# Ribonuclease P protein component: minibinder design notes

The target was the ribonuclease P protein component from Bacteroidota, and the binder was a 73-residue minibinder.

Target sequence: MKNTYPKHEKLKSKTTIGLLFSEGNSVSKYPLRLVYVPIVPEDNVPIKMGVSVSKKYFKKAVDRNYFKRVLRETYRLNKALLLENMEQPYAFMFFYQSKERLSYEEINKKTIQLFEKCIEAVKTEAK

Starting binder sequence: QSALEKLAEKNLEKIMEILIKRDGKISPKIEKALNKAAKEFIKDNKGSKKEKEELEIEFWTLLLEVYFNAKDQ

Backbone model:
Amino acid sequence: MKNTYPKHEKLKSKTTIGLLFSEGNSVSKYPLRLVYVPIVPEDNVPIKMGVSVSKKYFKKAVDRNYFKRVLRETYRLNKALLLENMEQPYAFMFFYQSKERLSYEEINKKTIQLFEKCIEAVKTEAK
Amino acid sequence: QSALEKLAEKNLEKIMEILIKRDGKISPKIEKALNKAAKEFIKDNKGSKKEKEELEIEFWTLLLEVYFNAKDQ
Repeated sequence: MKNTYPKHEKLKSKTTIGLLFSEGNSVSKYPLRLVYVPIVPEDNVPIKMGVSVSKKYFKKAVDRNYFKRVLRETYRLNKALLLENMEQPYAFMFFYQSKERLSYEEINKKTIQLFEKCIEAVKTEAK
Repeated sequence: QSALEKLAEKNLEKIMEILIKRDGKISPKIEKALNKAAKEFIKDNKGSKKEKEELEIEFWTLLLEVYFNAKDQ
């Protein structure tokens, strides 16, 4: 699987964000949070992923953009975990929720743990 | 102070309490209040060069974060 984050995987729909709000669930692994919900695909896209870093944690846009880039990179490197273990399409919103500046390596380790936690939660919900 | 924090200080705390009690189900009354707040967020950010549609997505994403943070407490 290629380590990409193409445009068709990017979450840009108000309707999908609404679904995350009303029907979604959440897992966290400090300082990361992942909100997820099953979706009906419009174009056979198995994942919709959005990333967010709030002004609450970083006042400067350069800092927020840096951590958004890190979240996108760790998603690209690890999305196979989600794709290989999901039985249906999902939408995700991926958050960095701390003023603490973790290293890239730490964030990637936490991303793997977070995605594994999400997979386990989805399996439990499917019973 | 972020725009979402400012919203929470006005009346959003009460809306979030109701949403948590209703397990995230958005009634027409709550939807109307949230759409009004979204319009205010867009208005407050008119100087940003972002398109209205992008600002709308940003507002709902911030709201999603606040909701799930509050739900976990």

Every structure and every outcome on this page was computed; none was measured in an assay.

## 1. Arginine in place of Lys39

Note on arginine in place of Lys39: binding was predicted to stay put relative to the starting design, which was the first reference. The residue sat on helix 2 of the binder, and neither side chain held a lasting contact with the target. The swap also kept the positive charge, which probably explains the small effect. The reference was unchanged.

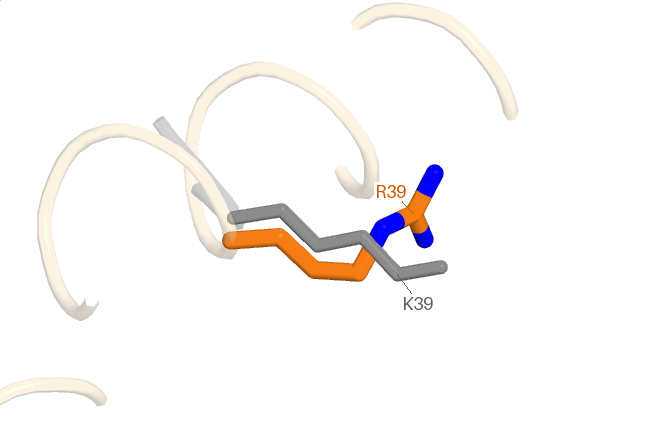
Arginine in place of Lys39, with the old side chain gray and the new one orange; no target residue (blue) was close enough to be drawn. The close-ups each come from a single predicted structure, whose polar contacts are dashed; only those that persist from model to model count as bonds in the text.

## 2. Replacements at Asp23, Ile57, Leu64 and Glu65

After glutamine in place of Asp23, valine in place of Ile57, phenylalanine in place of Leu64 and arginine in place of Glu65, the binder was predicted to hold on to the target far more loosely than the reference did. In the reference, Ile57 lay against the target's Lys12, Ser13, Lys14 and Ile17. Leu64 was buried among Leu20, Phe21, Val35, Met93 and Phe95, while Glu65 met Phe95 and hydrogen-bonded to Gln97. Asp23, on helix 1, made only slight contact with Ser22. The variant's complex was not modelled reliably, so its new contacts could not be read and no single replacement could be blamed. The reference stayed.

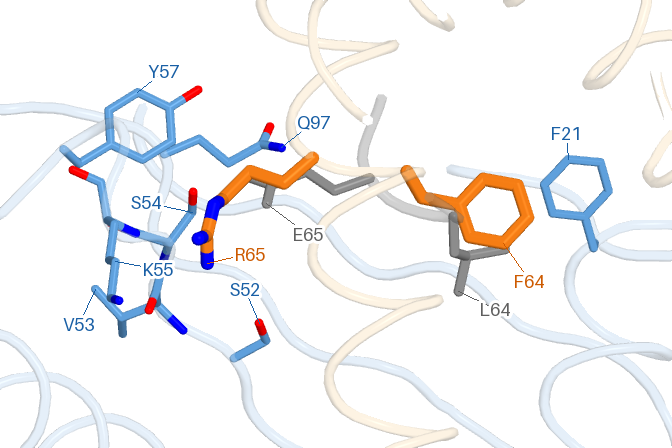
Phenylalanine in place of Leu64 and arginine in place of Glu65, laid onto the earlier design's pose, with the target's Phe21, Ser52, Val53, Ser54, Lys55, Tyr57 and Gln97.

## 3. Replacements at Ile26, Glu65, Tyr67 and Asn69

Due to methionine in place of Ile26, valine in place of Glu65, leucine in place of Tyr67 and threonine in place of Asn69, the interaction was predicted to be badly undermined. Met26 and Leu67 still touched the target's Phe21. On helix 3, however, Val65 lost the hydrogen bond to Gln97, and Thr69 kept its bond to Gln97 but lost the one to Arg33. Giving up polar partners may have cost more than the extra contacts with Phe21 returned, though the four changes were not separated. The reference stayed.

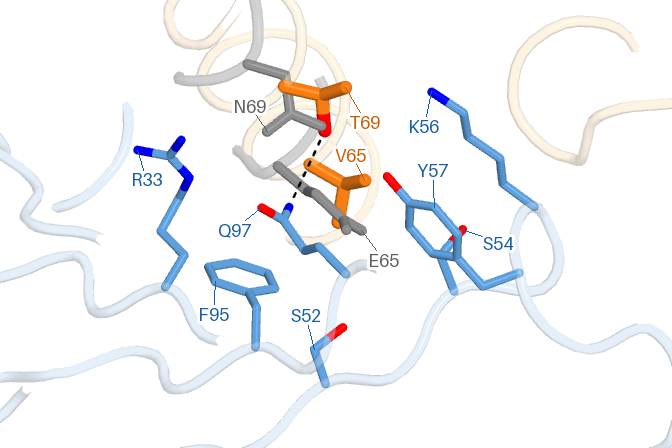
Valine in place of Glu65 and threonine in place of Asn69, with the target's Arg33, Ser52, Ser54, Lys56, Tyr57, Phe95 and Gln97.

## 4. Leucine in place of Ile26

Carrying leucine in place of Ile26, the binder was predicted to form an interaction with the target that matched that of the reference. Ile26, in a binder loop, had rested on the target's Phe21; Leu26 had no lasting contact. Phe21 had several other binder partners, so this one was probably dispensable. The reference stayed.

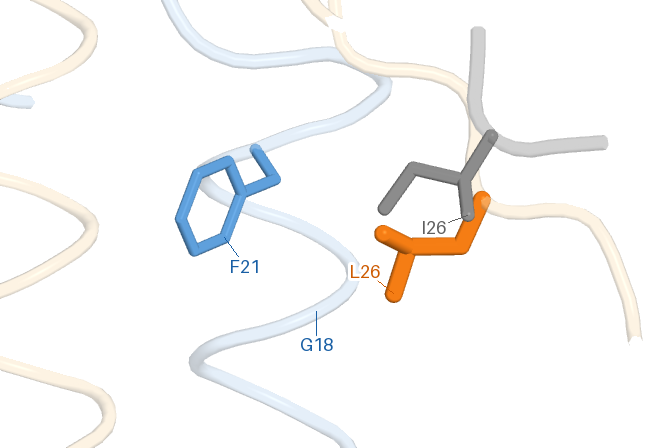
Leucine in place of Ile26, with the target's Gly18 and Phe21.

## 5. Glutamine in place of Leu63

The affinity of the variant with glutamine in place of Leu63, set against the reference, was predicted to come out ahead. Leu63, on helix 3, had packed against the target's Phe21, whereas Gln63 touched it only lightly. Nearby, the binder's Trp60 now reached Phe21, and its Lys25 hydrogen-bonded to the backbone of Ser22. The gain may have come from these neighbors rather than from position 63 itself. This variant became the new reference.

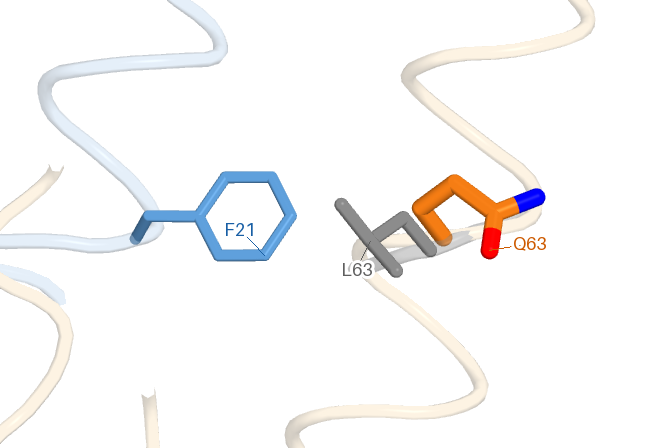
Glutamine in place of Leu63, with the target's Phe21.

## 6. Glycine in place of Gln63

The entry for glycine in place of Gln63 listed its predicted effect on binding as unfavorable. Contact with the target's Phe21 was slight before and after. Elsewhere, the binder lost Lys25's hydrogen bond to the Ser22 backbone, Asn35's bond to the target's Lys14 and Ile26's packing on Phe21, while Met16 gained contact with Phe21. Glycine has no side chain and tends to loosen a helix, which may have unsettled these neighbors. The reference stayed.

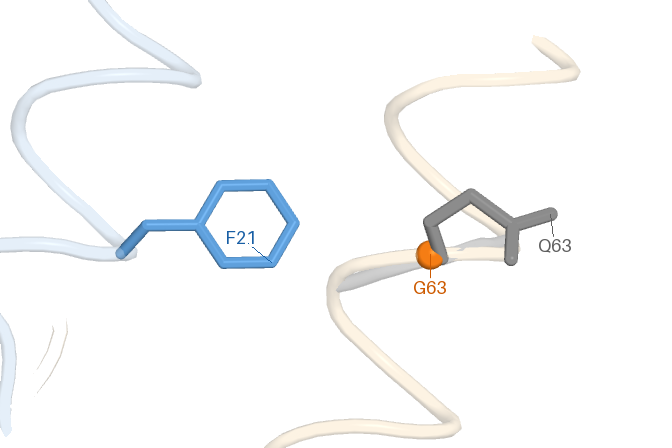
Glycine in place of Gln63, with the target's Phe21.

## 7. Histidine in place of Asn69

Note on histidine in place of Asn69: binding was predicted to go down sharply. On helix 3, Asn69 had hydrogen-bonded to both Arg33 and Gln97 of the target. His69 only grazed Arg33 and lost Gln97, and the bonds from Lys25 and Asn35 disappeared too. The bulkier ring was probably a poor substitute for asparagine's compact amide. The reference stayed.

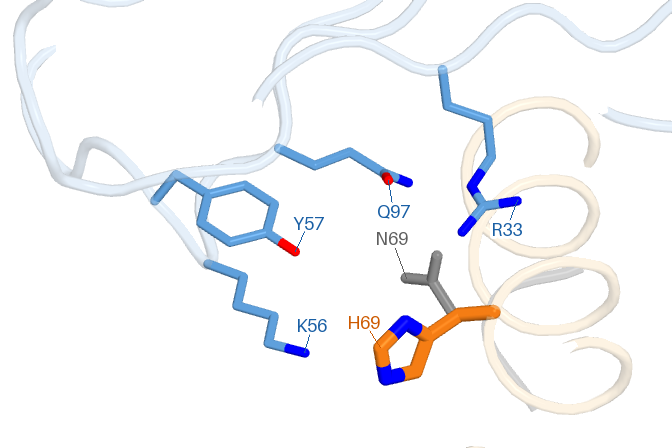
Histidine in place of Asn69, with the target's Arg33, Lys56, Tyr57 and Gln97.

## 8. Replacements at Lys6, Lys10, Asn69 and Asp72

After arginine in place of both Lys6 and Lys10, aspartate in place of Asn69 and asparagine in place of Asp72, the binder was predicted to hold on to the target far more tightly than the reference did. The helix 1 arginines, like the lysines before them, made no lasting contact. On helix 3, Asp69 formed a salt bridge with the target's Arg33 and kept the hydrogen bond to Gln97. Asn72 gave up Asp72's salt bridge with Arg33 and bonded to Ser26 instead. Ile15 and Ile18 also came to rest on Phe21. The new polar arrangement may have helped, but the four changes were made together. This variant became the new reference.

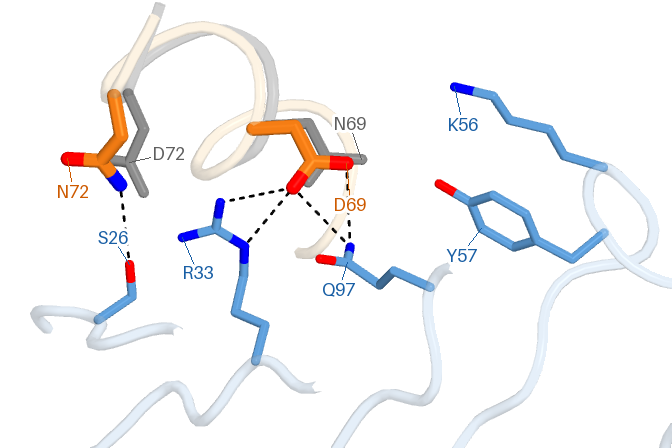
Aspartate in place of Asn69 and asparagine in place of Asp72, with the target's Ser26, Arg33, Lys56, Tyr57 and Gln97.

## 9. Leucine in place of Gln63

Due to leucine in place of Gln63, the interaction was predicted to be badly undermined. Both side chains packed on the target's Phe21, so the direct contact did not explain the drop. The binder's Ile15 and Ile18, however, lost their hold on Phe21, which may account for part of it. The reference stayed.

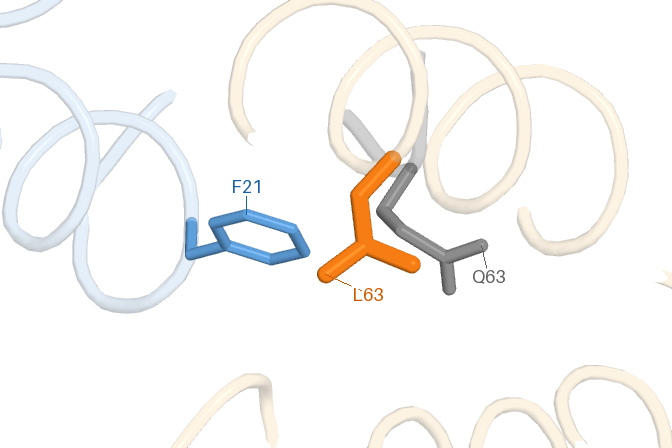
Leucine in place of Gln63, with the target's Phe21.

## 10. Replacements at Lys52, Ile57, Gln63 and Asn72

Carrying leucine in place of Lys52, Ile57 and Gln63, and aspartate in place of Asn72, the binder was predicted to form an interaction with the target that was far weaker than that of the reference. Leu52 touched nothing lastingly, as Lys52 had not. Leu57 packed more firmly on the target's Lys12 and Ile17. Asp72 regained the salt bridge with Arg33 but lost the bond to Ser26, and Ile15 and Ile18 again left Phe21. Leu63 had already scored poorly alone and may have contributed. The reference stayed.

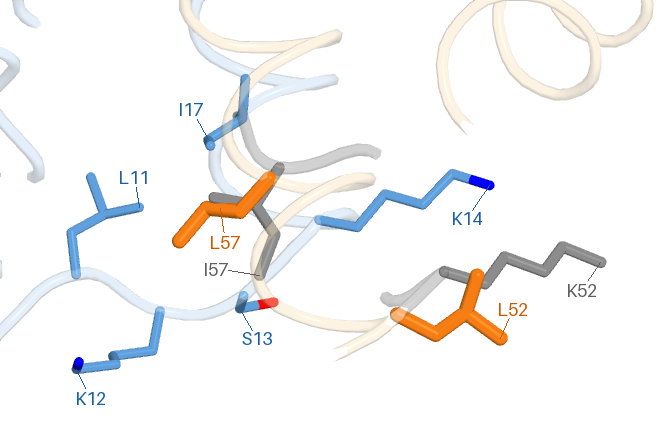
Leucine in place of Ile57 and Lys52, with the target's Leu11, Lys12, Ser13, Lys14 and Ile17.

## 11. Replacements at Glu56, Thr61, Gln63 and Phe68

The affinity of the variant with asparagine in place of Glu56, serine in place of Thr61, arginine in place of Gln63 and isoleucine in place of Phe68, set against the reference, was predicted to come out far behind. Asn56 lost the salt bridge with the target's Lys14, Ser61 kept Met93 but not Phe95, and Arg63 barely met Phe21. Ile68 left the pocket of Gly24, Asn25, Ser26 and Val35 for Arg33. Losing charge pairing and aromatic surface together plausibly hurt, with no way to apportion the blame. The reference stayed.

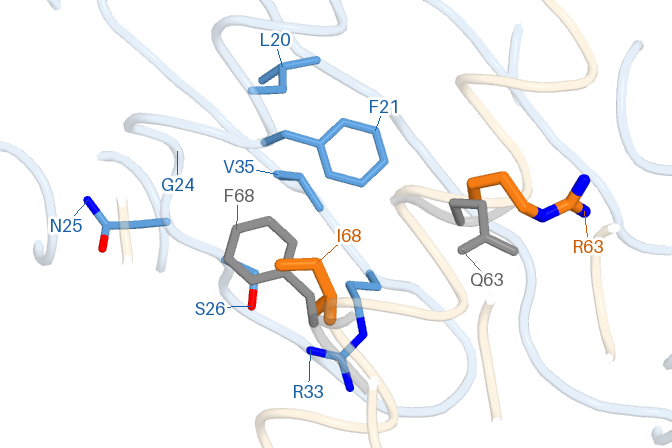
Isoleucine in place of Phe68 and arginine in place of Gln63, with the target's Leu20, Phe21, Gly24, Asn25, Ser26, Arg33 and Val35.

## 12. Replacements at Glu51, Ile57, Gln63 and Asp69

The entry for serine in place of Glu51, leucine in place of Ile57 and Gln63, and asparagine in place of Asp69 listed its predicted effect on binding as null. Position 51, in a loop, made no lasting contact either way. Leu57 packed on the target's Lys12, Ser13 and Ile17, while Leu63 touched Phe21 only lightly. Asn69 replaced the salt bridge with a hydrogen bond to Arg33 and kept Gln97. Gains at position 57 may have offset losses elsewhere, but the contacts did not settle it. The reference stayed.

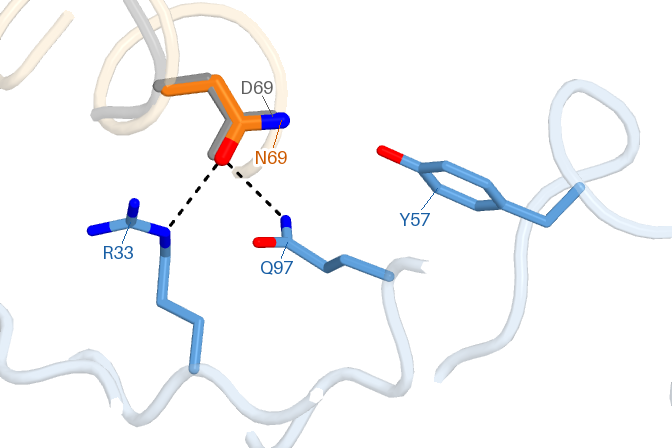
Asparagine in place of Asp69, with the target's Arg33, Tyr57 and Gln97.

## 13. Replacements at Trp60, Leu62, Phe68 and Asn72

Note on histidine in place of Trp60, glutamine in place of Leu62, leucine in place of Phe68 and aspartate in place of Asn72: binding was predicted to go down steeply. His60 kept the target's Lys14 and Ile17 but lost Gly18 and Phe21. Gln62 lost a slight contact with Ser54. Leu68, like Ile68 before it, moved to Arg33, and Asp72 exchanged Ser26 for Arg33. The loss of two large aromatic surfaces was a likely contributor. The reference stayed.

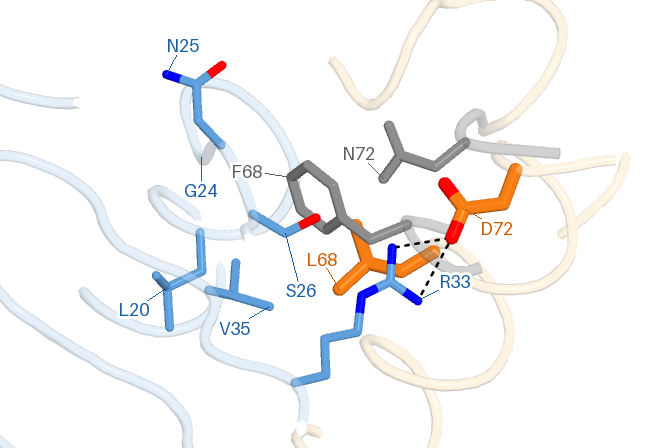
Leucine in place of Phe68 and aspartate in place of Asn72, with the target's Leu20, Gly24, Asn25, Ser26, Arg33 and Val35.

## 14. Replacements at Leu19, Glu65, Tyr67 and Asp69

After isoleucine in place of Leu19, glycine in place of Glu65 and Tyr67, and glutamate in place of Asp69, the binder was predicted to hold on to the target far more loosely than the reference did. The whole pose shifted. Ile19 barely met the target's Phe21, and Gly67 lost it. Gly65 kept only a backbone hydrogen bond to Gln97, and the longer Glu69 paired with Lys56 and Tyr57 instead of Arg33. Two glycines removed much of the contact surface, which probably mattered. The reference stayed.

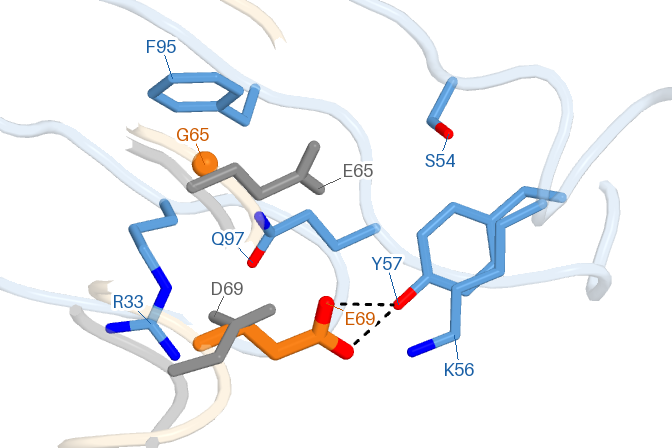
Glutamate in place of Asp69 and glycine in place of Glu65, with the target's Arg33, Ser54, Lys56, Tyr57, Phe95 and Gln97.

## 15. Replacements at Arg22, Asp44, Ile57 and Glu65

Due to glutamine in place of Arg22, glutamate in place of Asp44, phenylalanine in place of Ile57 and glutamine in place of Glu65, the interaction was predicted to be undermined. Arg22 had hydrogen-bonded to the backbones of the target's Phe21 and Gly24; Gln22 bonded only to that of Ser22. Glu44 kept its backbone bond to Lys55, and Phe57 packed on Leu11, Lys12 and Ile17. Gln65 still packed on Phe95 and Gln97 but lost its hydrogen bond. Fewer polar contacts may have outweighed the added aromatic one. The reference stayed.

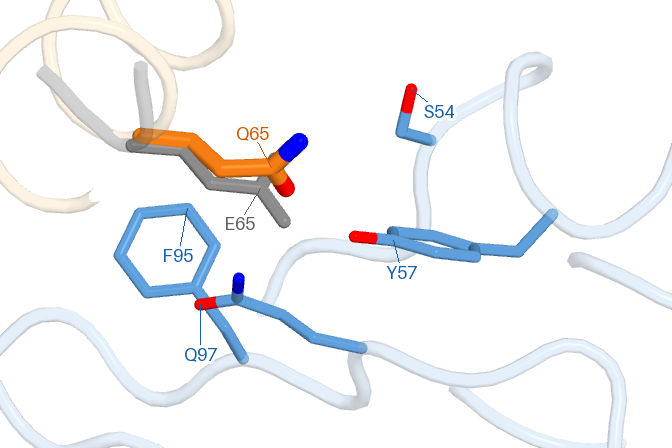
Glutamine in place of Glu65, with the target's Ser54, Tyr57, Phe95 and Gln97.

## 16. Replacements at Glu17, Asp44, Lys46 and Thr61

Carrying lysine in place of Glu17, glutamate in place of Asp44, phenylalanine in place of Lys46 and isoleucine in place of Thr61, the binder was predicted to form an interaction with the target that was weaker than that of the reference. Positions 17 and 46 made no lasting contact before or after. Glu44 lost the contact with the target's Lys55, while Ile61 kept Met93 and Phe95 and added Ile17. The extra greasy contact evidently did not compensate, but the contacts did not show why. The reference stayed.

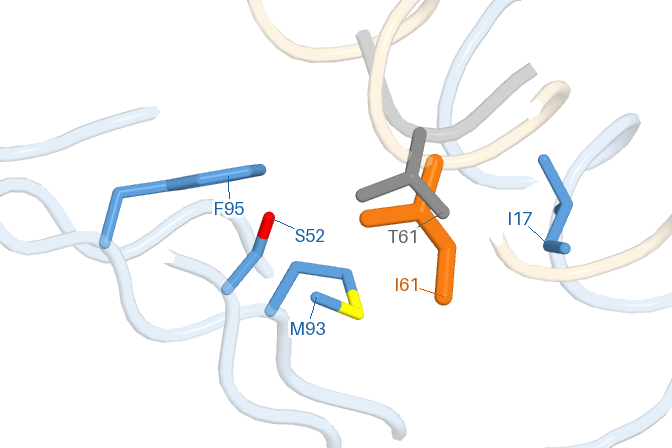
Isoleucine in place of Thr61, with the target's Ile17, Ser52, Met93 and Phe95.

## Final design

The best design overall was the candidate from section 8, predicted to bind far better than the starting design. It carried arginine in place of Lys6 and Lys10, glutamine in place of Leu63, aspartate in place of Asn69 and asparagine in place of Asp72.

Final binder sequence: QSALERLAERNLEKIMEILIKRDGKISPKIEKALNKAAKEFIKDNKGSKKEKEELEIEFWTLQLEVYFDAKNQ

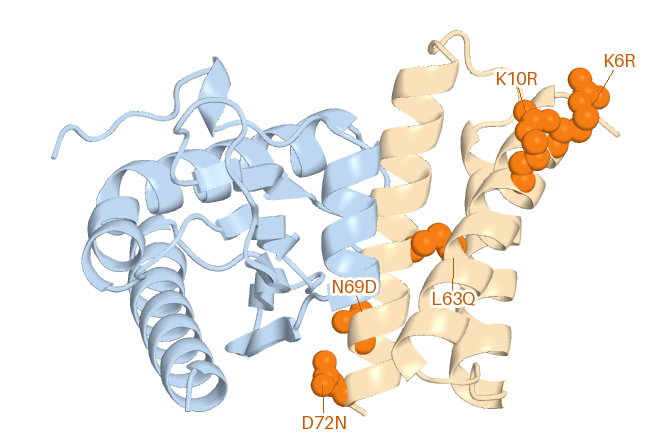
The whole final complex, target pale blue and binder pale orange, with the side chains that differ from the start as orange spheres.

## What this target wants from a binder

The predictions favored a greasy, partly aromatic surface around the target's Phe21, supplied by Ile15, Ile18, Leu19, Trp60, Leu64 and Tyr67 of the binder. Phe68 filled the neighboring patch of Gly24, Asn25, Ser26 and Val35; both smaller aliphatic replacements there appeared in losing groups.

Around that core, polar side chains needed matching partners. Position 69 favored a compact one able to reach Arg33 and Gln97: aspartate and asparagine both served, while histidine alone was costly. Glu65 suited Gln97 and Phe95, and all four of its replacements sat in losing groups. Glu56 paired with Lys14. Asparagine at position 72 arrived with the large gain, and both returns to aspartate came in losing groups, so its own share is unproven.

Position 63 favored glutamine over leucine or glycine in single replacements, although one group carrying leucine broke even. The predictions advise against bulky rings at 69, glycine on the helix 3 face, and trading away aromatic surface or polar partners for extra greasy contact. Lys39 and Ile26 tolerated similar residues. Most other lessons rest on grouped changes and should be held loosely.